# A nanobody against a Campylobacterota nucleotidyltransferase

The target is a nucleotidyltransferase from Campylobacterota, possibly a single domain of it: MINSNEIILKLKELRPIYEKEGMKLIGIFGSFAKNSATENSDIDILYELDTKKFYERNEGFKSFLRIKEIKEELKNIFKRDIDLCAKSGLSNTGEKYILGNTIYV

The starting nanobody, numbered sequentially rather than by an antibody scheme: DVQLVESGGGLVQAGGSLRLSCAASGFTIRDYPMYWGRQAPGKGREWVSGIESKTDKTYYADSVKGRFTISRDNAKNTLYLQMNNLKPEDTALYYCARVVDIYSLREYWGQGTQVTVSS

Every structure and effect described here is a prediction, and none rests on a binding measurement.

## Around target F61 and F64

Trial 1 makes the substitutions Y35W/G50N/K57N/L105Y in the starting design. Binder Y35 rests against target F61 and F64 and hydrogen-bonds to K68, while binder L105 lies on target F64, I67 and K68. Binder G50 only grazes target F61, and binder K57 has no steady partner.

The predicted effect is strongly negative, and the variant cannot be placed reliably on the target. Larger rings at 35 and 105 may crowd the target helix, but no single substitution can be blamed.

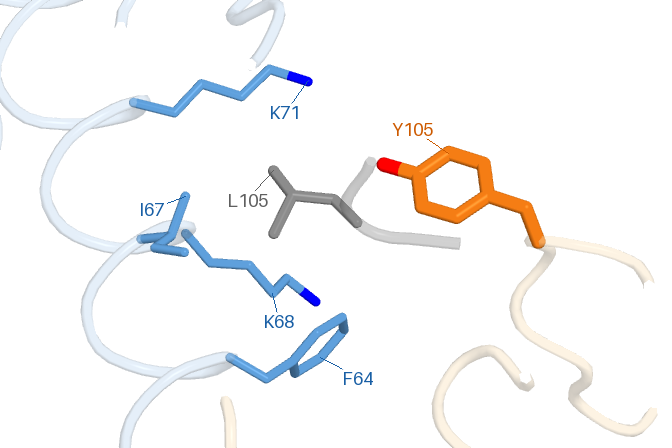
L105Y, overlaid on the earlier pose beside target F64, I67, K68 and K71, with the old side chain gray, the new one orange and target residues blue. Dashes in these pictures mark polar contacts in a single prediction; the description keeps to bonds found in a majority of the models.

Trial 2 tests E52L in CDR2. The glutamate lies along target E59, G60 and F61, where a loop runs into the helix, and hydrogen-bonds to the backbone of F61 and K62.

This substitution has a large negative predicted effect, leaving no dependable binding geometry. Backbone NH groups at the start of a helix generally need water or a polar partner, and leucine may cover them while offering nothing in return.

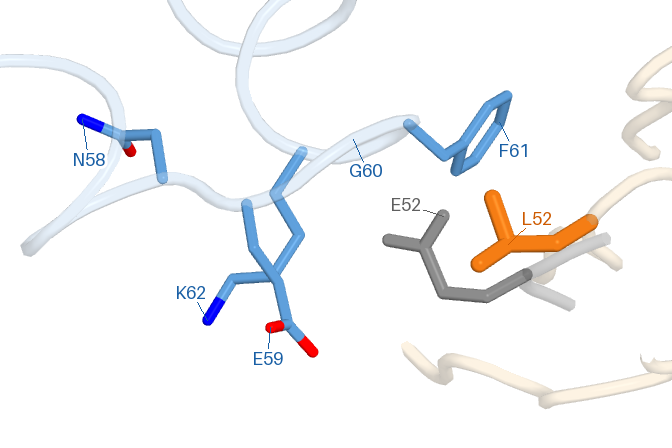
E52L beside target residues N58 to K62.

Trial 3 introduces V100I/L105V in CDR3. Binder V100 makes no consistent contact, whereas L105 touches target F64, I67 and K68.

The predicted effect is strongly positive, and this variant becomes the running best. V105 keeps the leucine's partners and adds target K71, and binder Y103 gains target I67. Meanwhile binder P33 leaves target G60 and F61, and binder E52 loses its bond to target K62. Compact valine plausibly seats the loop better on the helix, although I100, still without a steady contact, could contribute by shaping the loop.

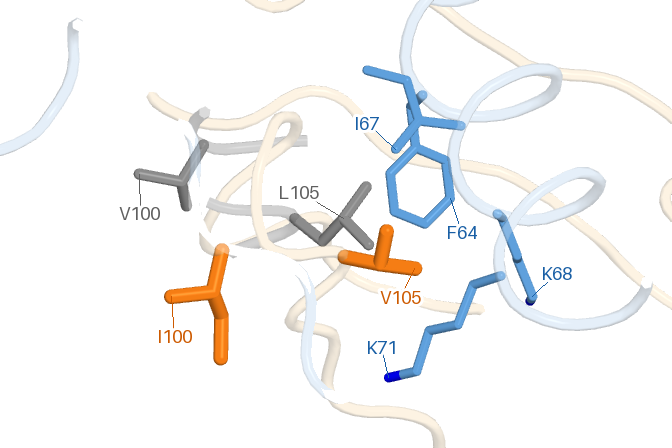
V100I/L105V with target F64, I67, K68 and K71.

## CDR3 and the residues facing the target helix

Trial 4 adds S104T to the new running best. The serine lightly touches target K71 and L84.

Here the predicted effect is negative. Threonine brushes only L84, and binder Y103 loses its packing on target I67. The extra methyl group may nudge the loop out of its preferred shape.

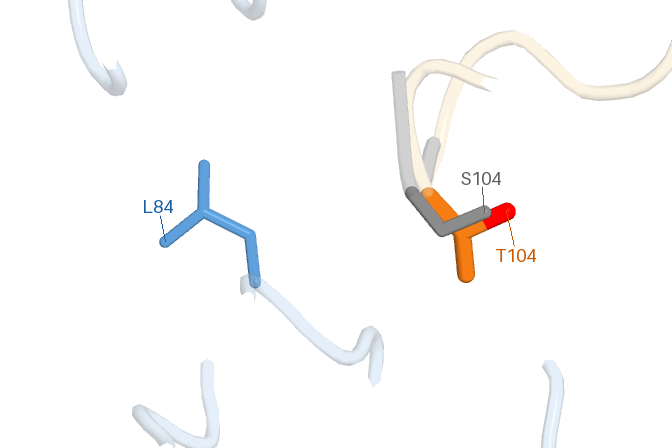
S104T next to target L84.

Trial 5 replaces two binder glutamates through E52Y/E107Y. E52 contacts target G60 and F61 and bonds to the F61 backbone. Binder E107 leans on target F64 and forms a salt bridge with K68.

The pair's predicted effect is strongly negative, and no convincing complex emerges. Loss of the charge pair and added bulk at the start of the helix are both plausible causes.

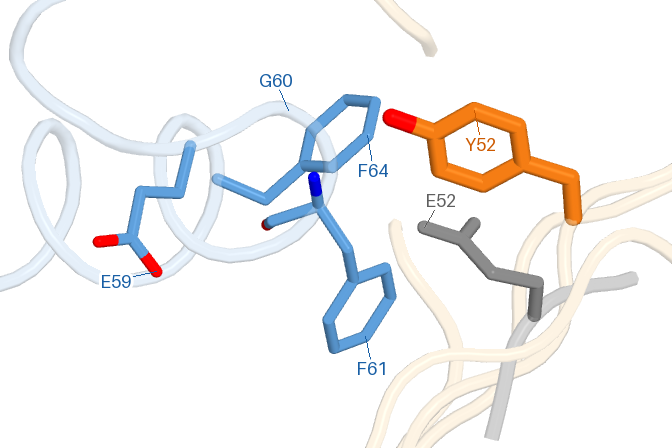
E52Y with target E59, G60, F61 and F64.

In trial 6, V99M/E107W alters two binder residues that touch target F64, the second of which also pairs with target K68.

A large negative effect is predicted, with the binder's position left uncertain. Both replacements are bigger and tryptophan carries no charge, so the variant may overfill the space around F64 while depriving K68 of its counterion.

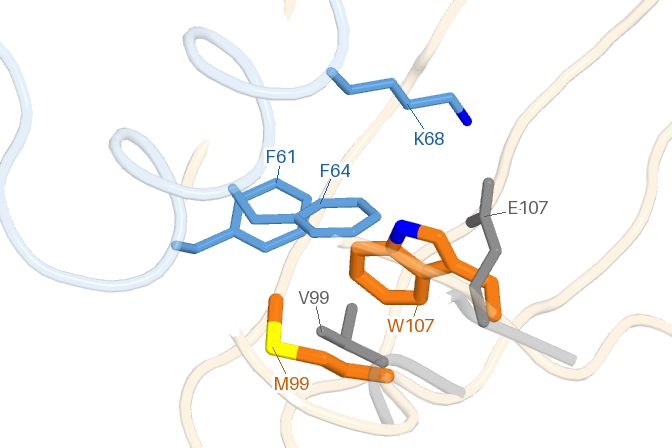
V99M/E107W, overlaid on the earlier pose, with target F61, F64 and K68.

Trial 7 combines I29V/S53P/T55S/I102M. Of these binder residues, only I102 has steady partners, target S63 and F64.

The predicted effect is essentially neutral, and the substitutions are not carried forward. Methionine keeps both contacts, though binder E52 no longer packs against target F61, nor binder E107 against target F64. Position 102 seems to accept another hydrophobic side chain, and the other three still make no steady contact.

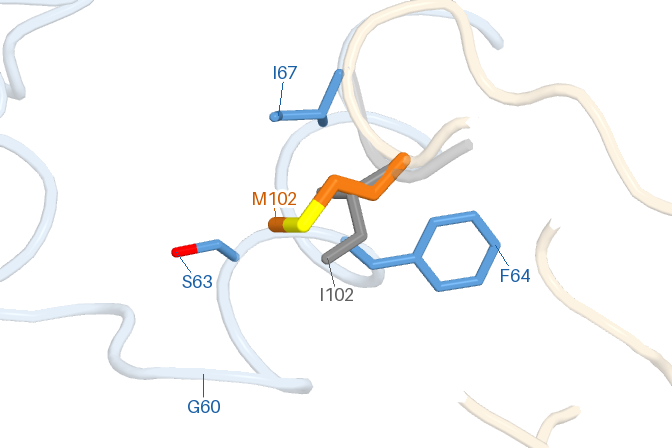
I102M among target G60, S63, F64 and I67.

Trial 8 makes Y35M alone, in CDR1. The tyrosine sets its ring against target F61 and F64 and hydrogen-bonds to K68.

The effect is predicted to be strongly negative. Methionine still reaches both phenylalanines but makes no bond to the lysine. Hydrophobic contact alone therefore seems insufficient here, and the hydroxyl, the rigid ring or both probably matter.

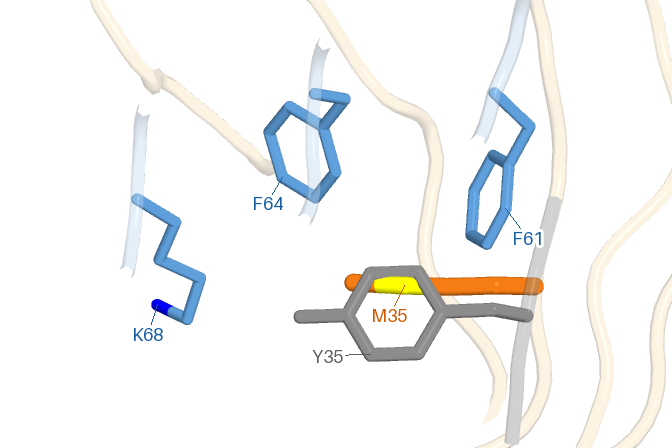
Y35M facing target F61, F64 and K68.

## The CDR3 tip and the target strands

Trial 9 tests Y103E. Binder Y103 bonds through its backbone to target Y47, lies against target L49 and I67, and hydrogen-bonds to target Y55.

Its replacement has a negative predicted effect. Glutamate retains the backbone bond and the L49 contact and finds a hydrogen bond to target S88, but gives up I67 and Y55. Binder V99 and I102 gain target F61 and G60 respectively, while binder V105 loses target K71. A charge is probably a poor match for this largely hydrophobic patch.

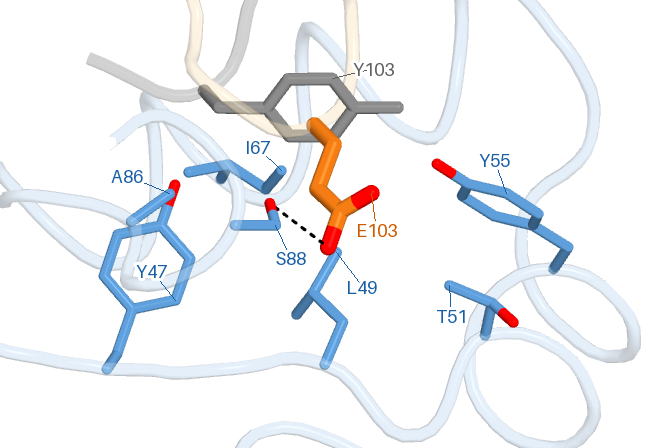
Y103E with target Y47, L49, Y55, I67 and S88.

Trial 10 applies G50M/V99I/I102V/Y103F. Beforehand, binder G50 skims target F61, binder V99 meets target F64, and binder I102 meets target S63 and F64. Binder Y103 engages target Y47, L49, Y55 and I67.

Together they have a strongly negative predicted effect. M50 and I99 both press on target F61, V102 keeps its partners, and F103 lacks the bond to target Y55. The binder shifts, losing a salt bridge from its K57 to target E59 and the packing of its E52 and Y59 on target F61 and K62. Added bulk around F61 may drive the displacement, though the substitutions are not tested separately.

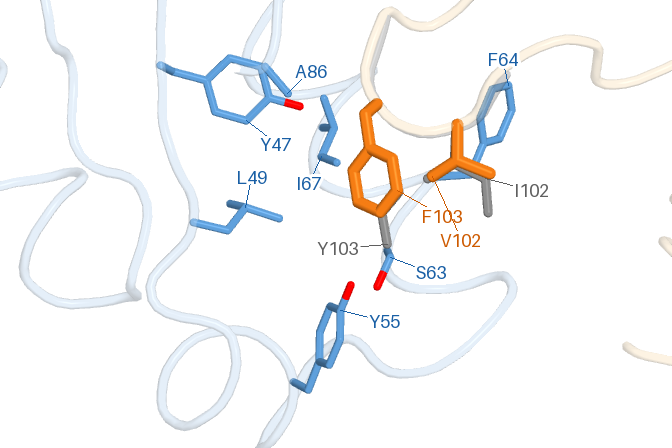
I102V/Y103F with target Y47, L49, Y55, S63, F64 and I67.

## The neighborhood of target K68

Trial 11 makes V105Q, replacing a valine that contacts target F64, I67, K68 and K71.

The predicted effect is negative. Glutamine holds only F64 and I67, binder Y35 loses its bond to target K68, and binder Y103 leaves target I67. Binder P33 gains target F61, while binder E52 comes up against the like charge of target E59. A flexible polar side chain appears to fit this stretch of helix less well than a compact hydrophobic one.

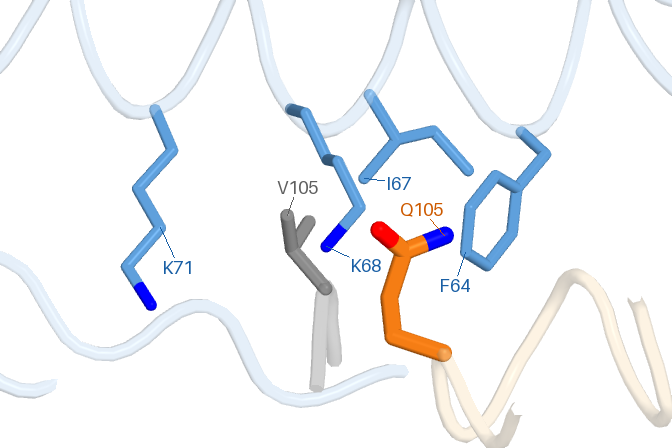
V105Q against target F64, I67, K68 and K71.

Trial 12, E107D, shortens the acidic side chain that touches target F64 and pairs with target K68.

A negative effect is predicted, even though aspartate preserves both interactions. The contacts do not explain the result, although the shorter reach might strain the salt bridge.

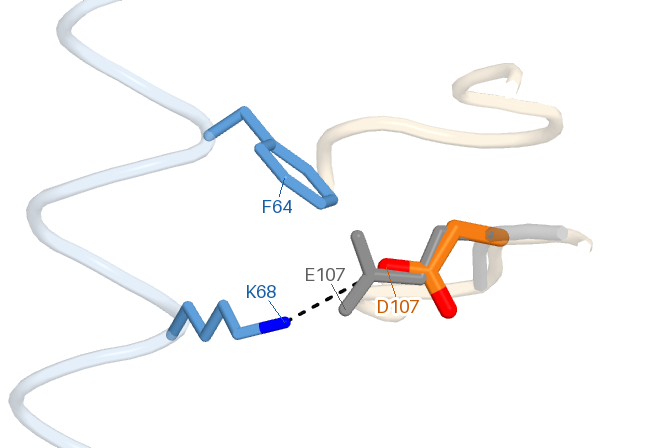
E107D with target F64 and K68.

Trial 13 pairs Y35F/V99N. Both original residues lie on target F64, and Y35 also touches target F61 and bonds to K68.

The predicted effect is large and negative, and the binder finds no well-defined placement. Phenylalanine removes the hydroxyl, while asparagine puts a polar amide beside an aromatic surface. Either change could be responsible.

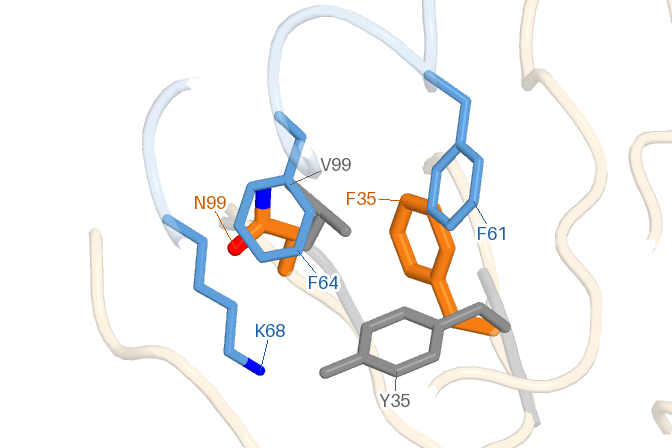
Y35F/V99N, overlaid on the earlier pose, with target F61, F64 and K68.

## Along the helix, from target F61 to K71

Trial 14 tests E52Q. In the running best, the glutamate rests on target G60 and F61 and accepts a hydrogen bond from the F61 backbone.

The predicted effect is positive, making this variant the running best. Glutamine only brushes target E59, G60 and F61, so added contact cannot account for the gain. Removing a negative charge near E59 while staying polar is one possible explanation, and the backbone bond is apparently dispensable.

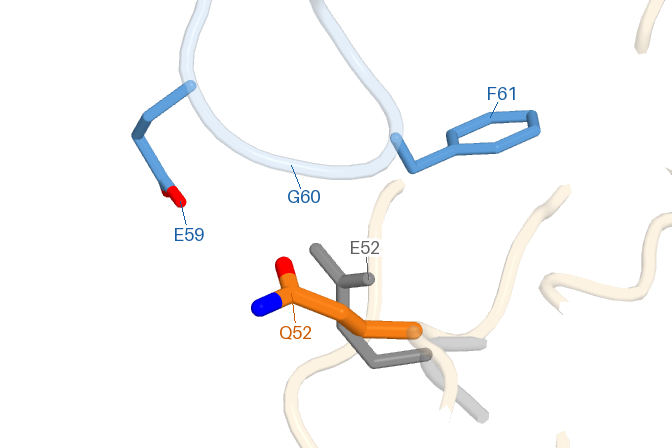
E52Q beside target E59, G60 and F61.

Trial 15 introduces V105F into that design, where the valine still touches target F64, I67, K68 and K71.

The substitution has a strongly negative predicted effect. Phenylalanine retains only F64 and I67, and contacts change across the interface. Binder W47 trades target F61 for a hydrogen bond to target E69, and binder P33 and Y35 gain some packing. However, binder I102 leaves target S63, and binder Y103 loses its backbone bond to target Y47. The ring is probably too large and levers CDR3 out of place.

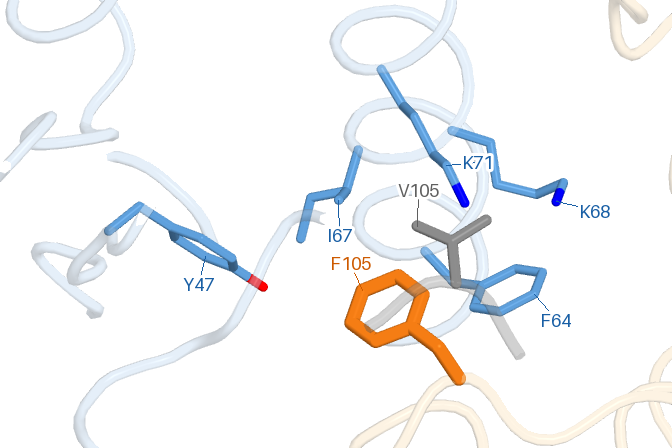
V105F with target Y47, F64, I67, K68 and K71.

## The flanks at target G60 and A86

Trial 16 combines P33I/Q52E/Y103L/S104N. Three of the outgoing binder residues make only glancing contact: P33 with target F61, Q52 with target E59 to F61, and S104 with target K71 and L84. Binder Y103 lies on target L49 and I67 and bonds to target Y47 and Y55.

The combined predicted effect is positive, and all four substitutions enter the running best. I33 covers target G60 and F61, the restored E52 bonds to the F61 backbone, and binder I102 also reaches G60. L103 gives up target Y55 and I67 but keeps the backbone bond to Y47 and nestles against L49 and A86. N104 adds a hydrogen bond to the target A86 backbone. Closer contact on both flanks probably underlies the gain, which does not show that glutamate itself is preferable to glutamine at 52.

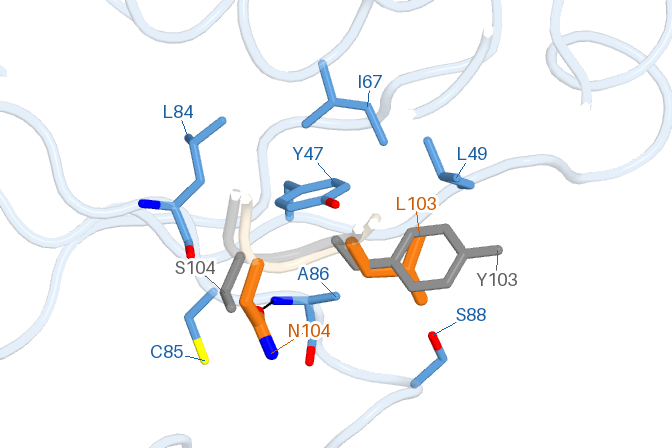
Y103L/S104N with target Y47, L49, I67, L84, C85 and A86.

Trial 17 makes E52I/L103V in this design. Binder E52 touches target G60 and bonds to the F61 backbone, while binder L103 touches target L49 and A86 and bonds to Y47.

A strongly negative effect is predicted. I52 meets target F61 without a hydrogen bond, V103 keeps target Y47 and A86 but falls short of L49, and binder I33 and I102 both lose target G60. The result echoes E52L and suggests that 52 should be polar, though the shorter side chain at 103 may share the blame.

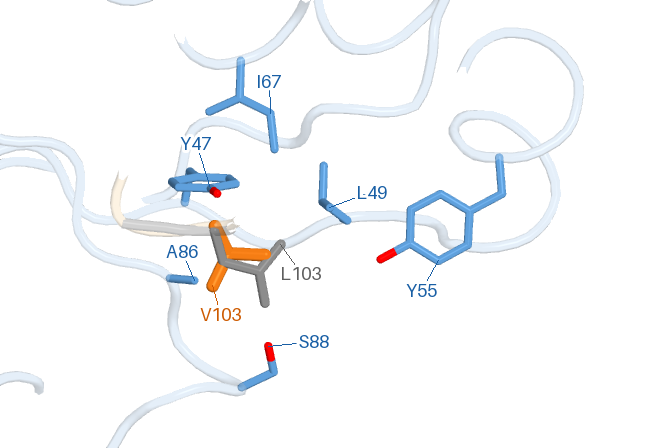
L103V with target Y47, L49, Y55, I67 and A86.

## The binder face opposite target F61

Trial 18 applies G50M/E52G/Y59G/D101G. Binder G50 and D101 just graze target F61 and F64, respectively. Binder E52 engages target G60 and the F61 backbone, and binder Y59 lies across target F61 and K62.

The predicted effect of the set is negative. M50 reaches target N58 and F61, but the three glycines make only faint contact. Binder S53 gains hydrogen bonds to target E59, and binder I33 moves from target G60 to E59. In CDR3, N104 loses its bond to target A86 and V105 loses target F64. The new contacts apparently fail to make up for those removed, and the glycines may also loosen the loops.

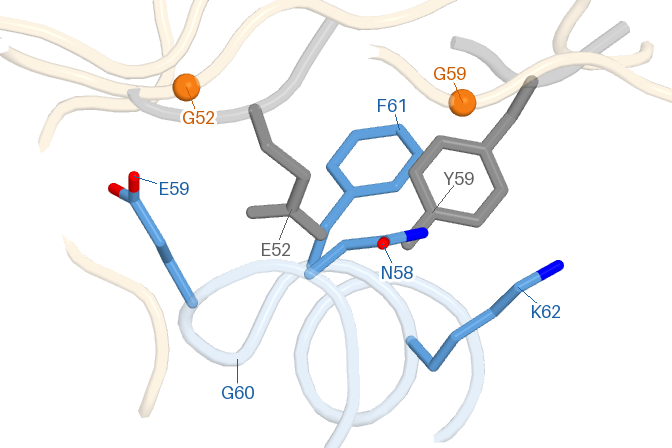
E52G/Y59G beside target residues N58 to K62.

Trial 19 tests Y35N, replacing the tyrosine that spans target F61 and F64 and bonds to K68.

The predicted effect is strongly negative, with no trustworthy arrangement of the complex. Asparagine can form hydrogen bonds, but it is probably too short to reach the lysine and too small to cover the rings. Taken with Y35M, this suggests that the site needs both packing and a polar tip.

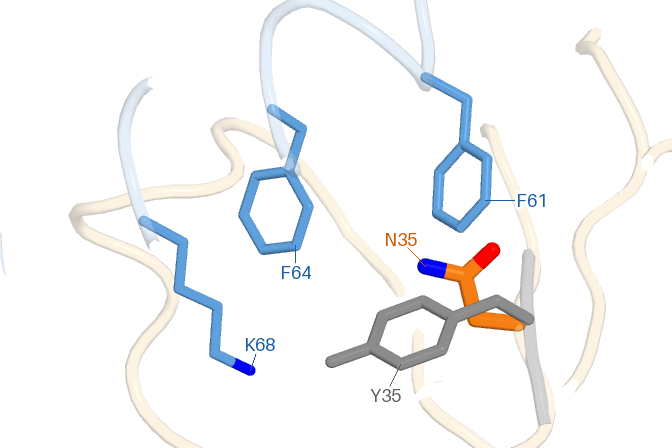
Y35N, overlaid on the earlier pose, with target F61, F64 and K68.

## The whole interface

The best design overall is that of trial 16. It differs from the start by P33I/V100I/Y103L/S104N/L105V, a set with a strongly positive predicted effect, and its interface is modelled with confidence.

Its sequence is: DVQLVESGGGLVQAGGSLRLSCAASGFTIRDYIMYWGRQAPGKGREWVSGIESKTDKTYYADSVKGRFTISRDNAKNTLYLQMNNLKPEDTALYYCARVIDILNVREYWGQGTQVTVSS

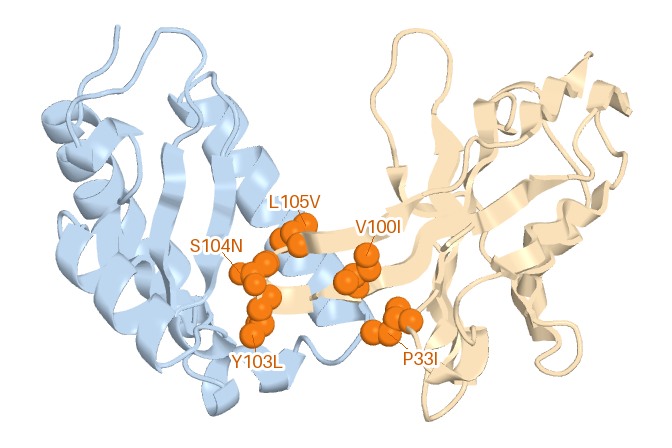
The final complex, with the target pale blue, the binder pale orange and the side chains that differ from the start as orange spheres.

The predictions favor a binder that surrounds target F61 and F64 with well-fitted hydrophobic side chains, here I33, Y35, W47, Y59, V99 and I102. Tyrosine is preferred at 35, where it also bonds to target K68, and glutamate at 107 pairs with the same lysine. Binder position 105 does best with a compact hydrophobic residue, valine, against the helix.

On the flanks, the predictions favor glutamate or glutamine at binder position 52. At 103 they favor a hydrophobic side chain long enough to reach target L49, with its backbone bonded to target Y47. Asparagine at 104 can add a bond to the target A86 backbone, though its benefit is seen only in combination.

They disfavor replacing binder Y35, shortening or neutralizing E107, and placing a hydrophobic residue at 52, a negative charge at 103, threonine at 104, or an aromatic or long polar side chain at 105.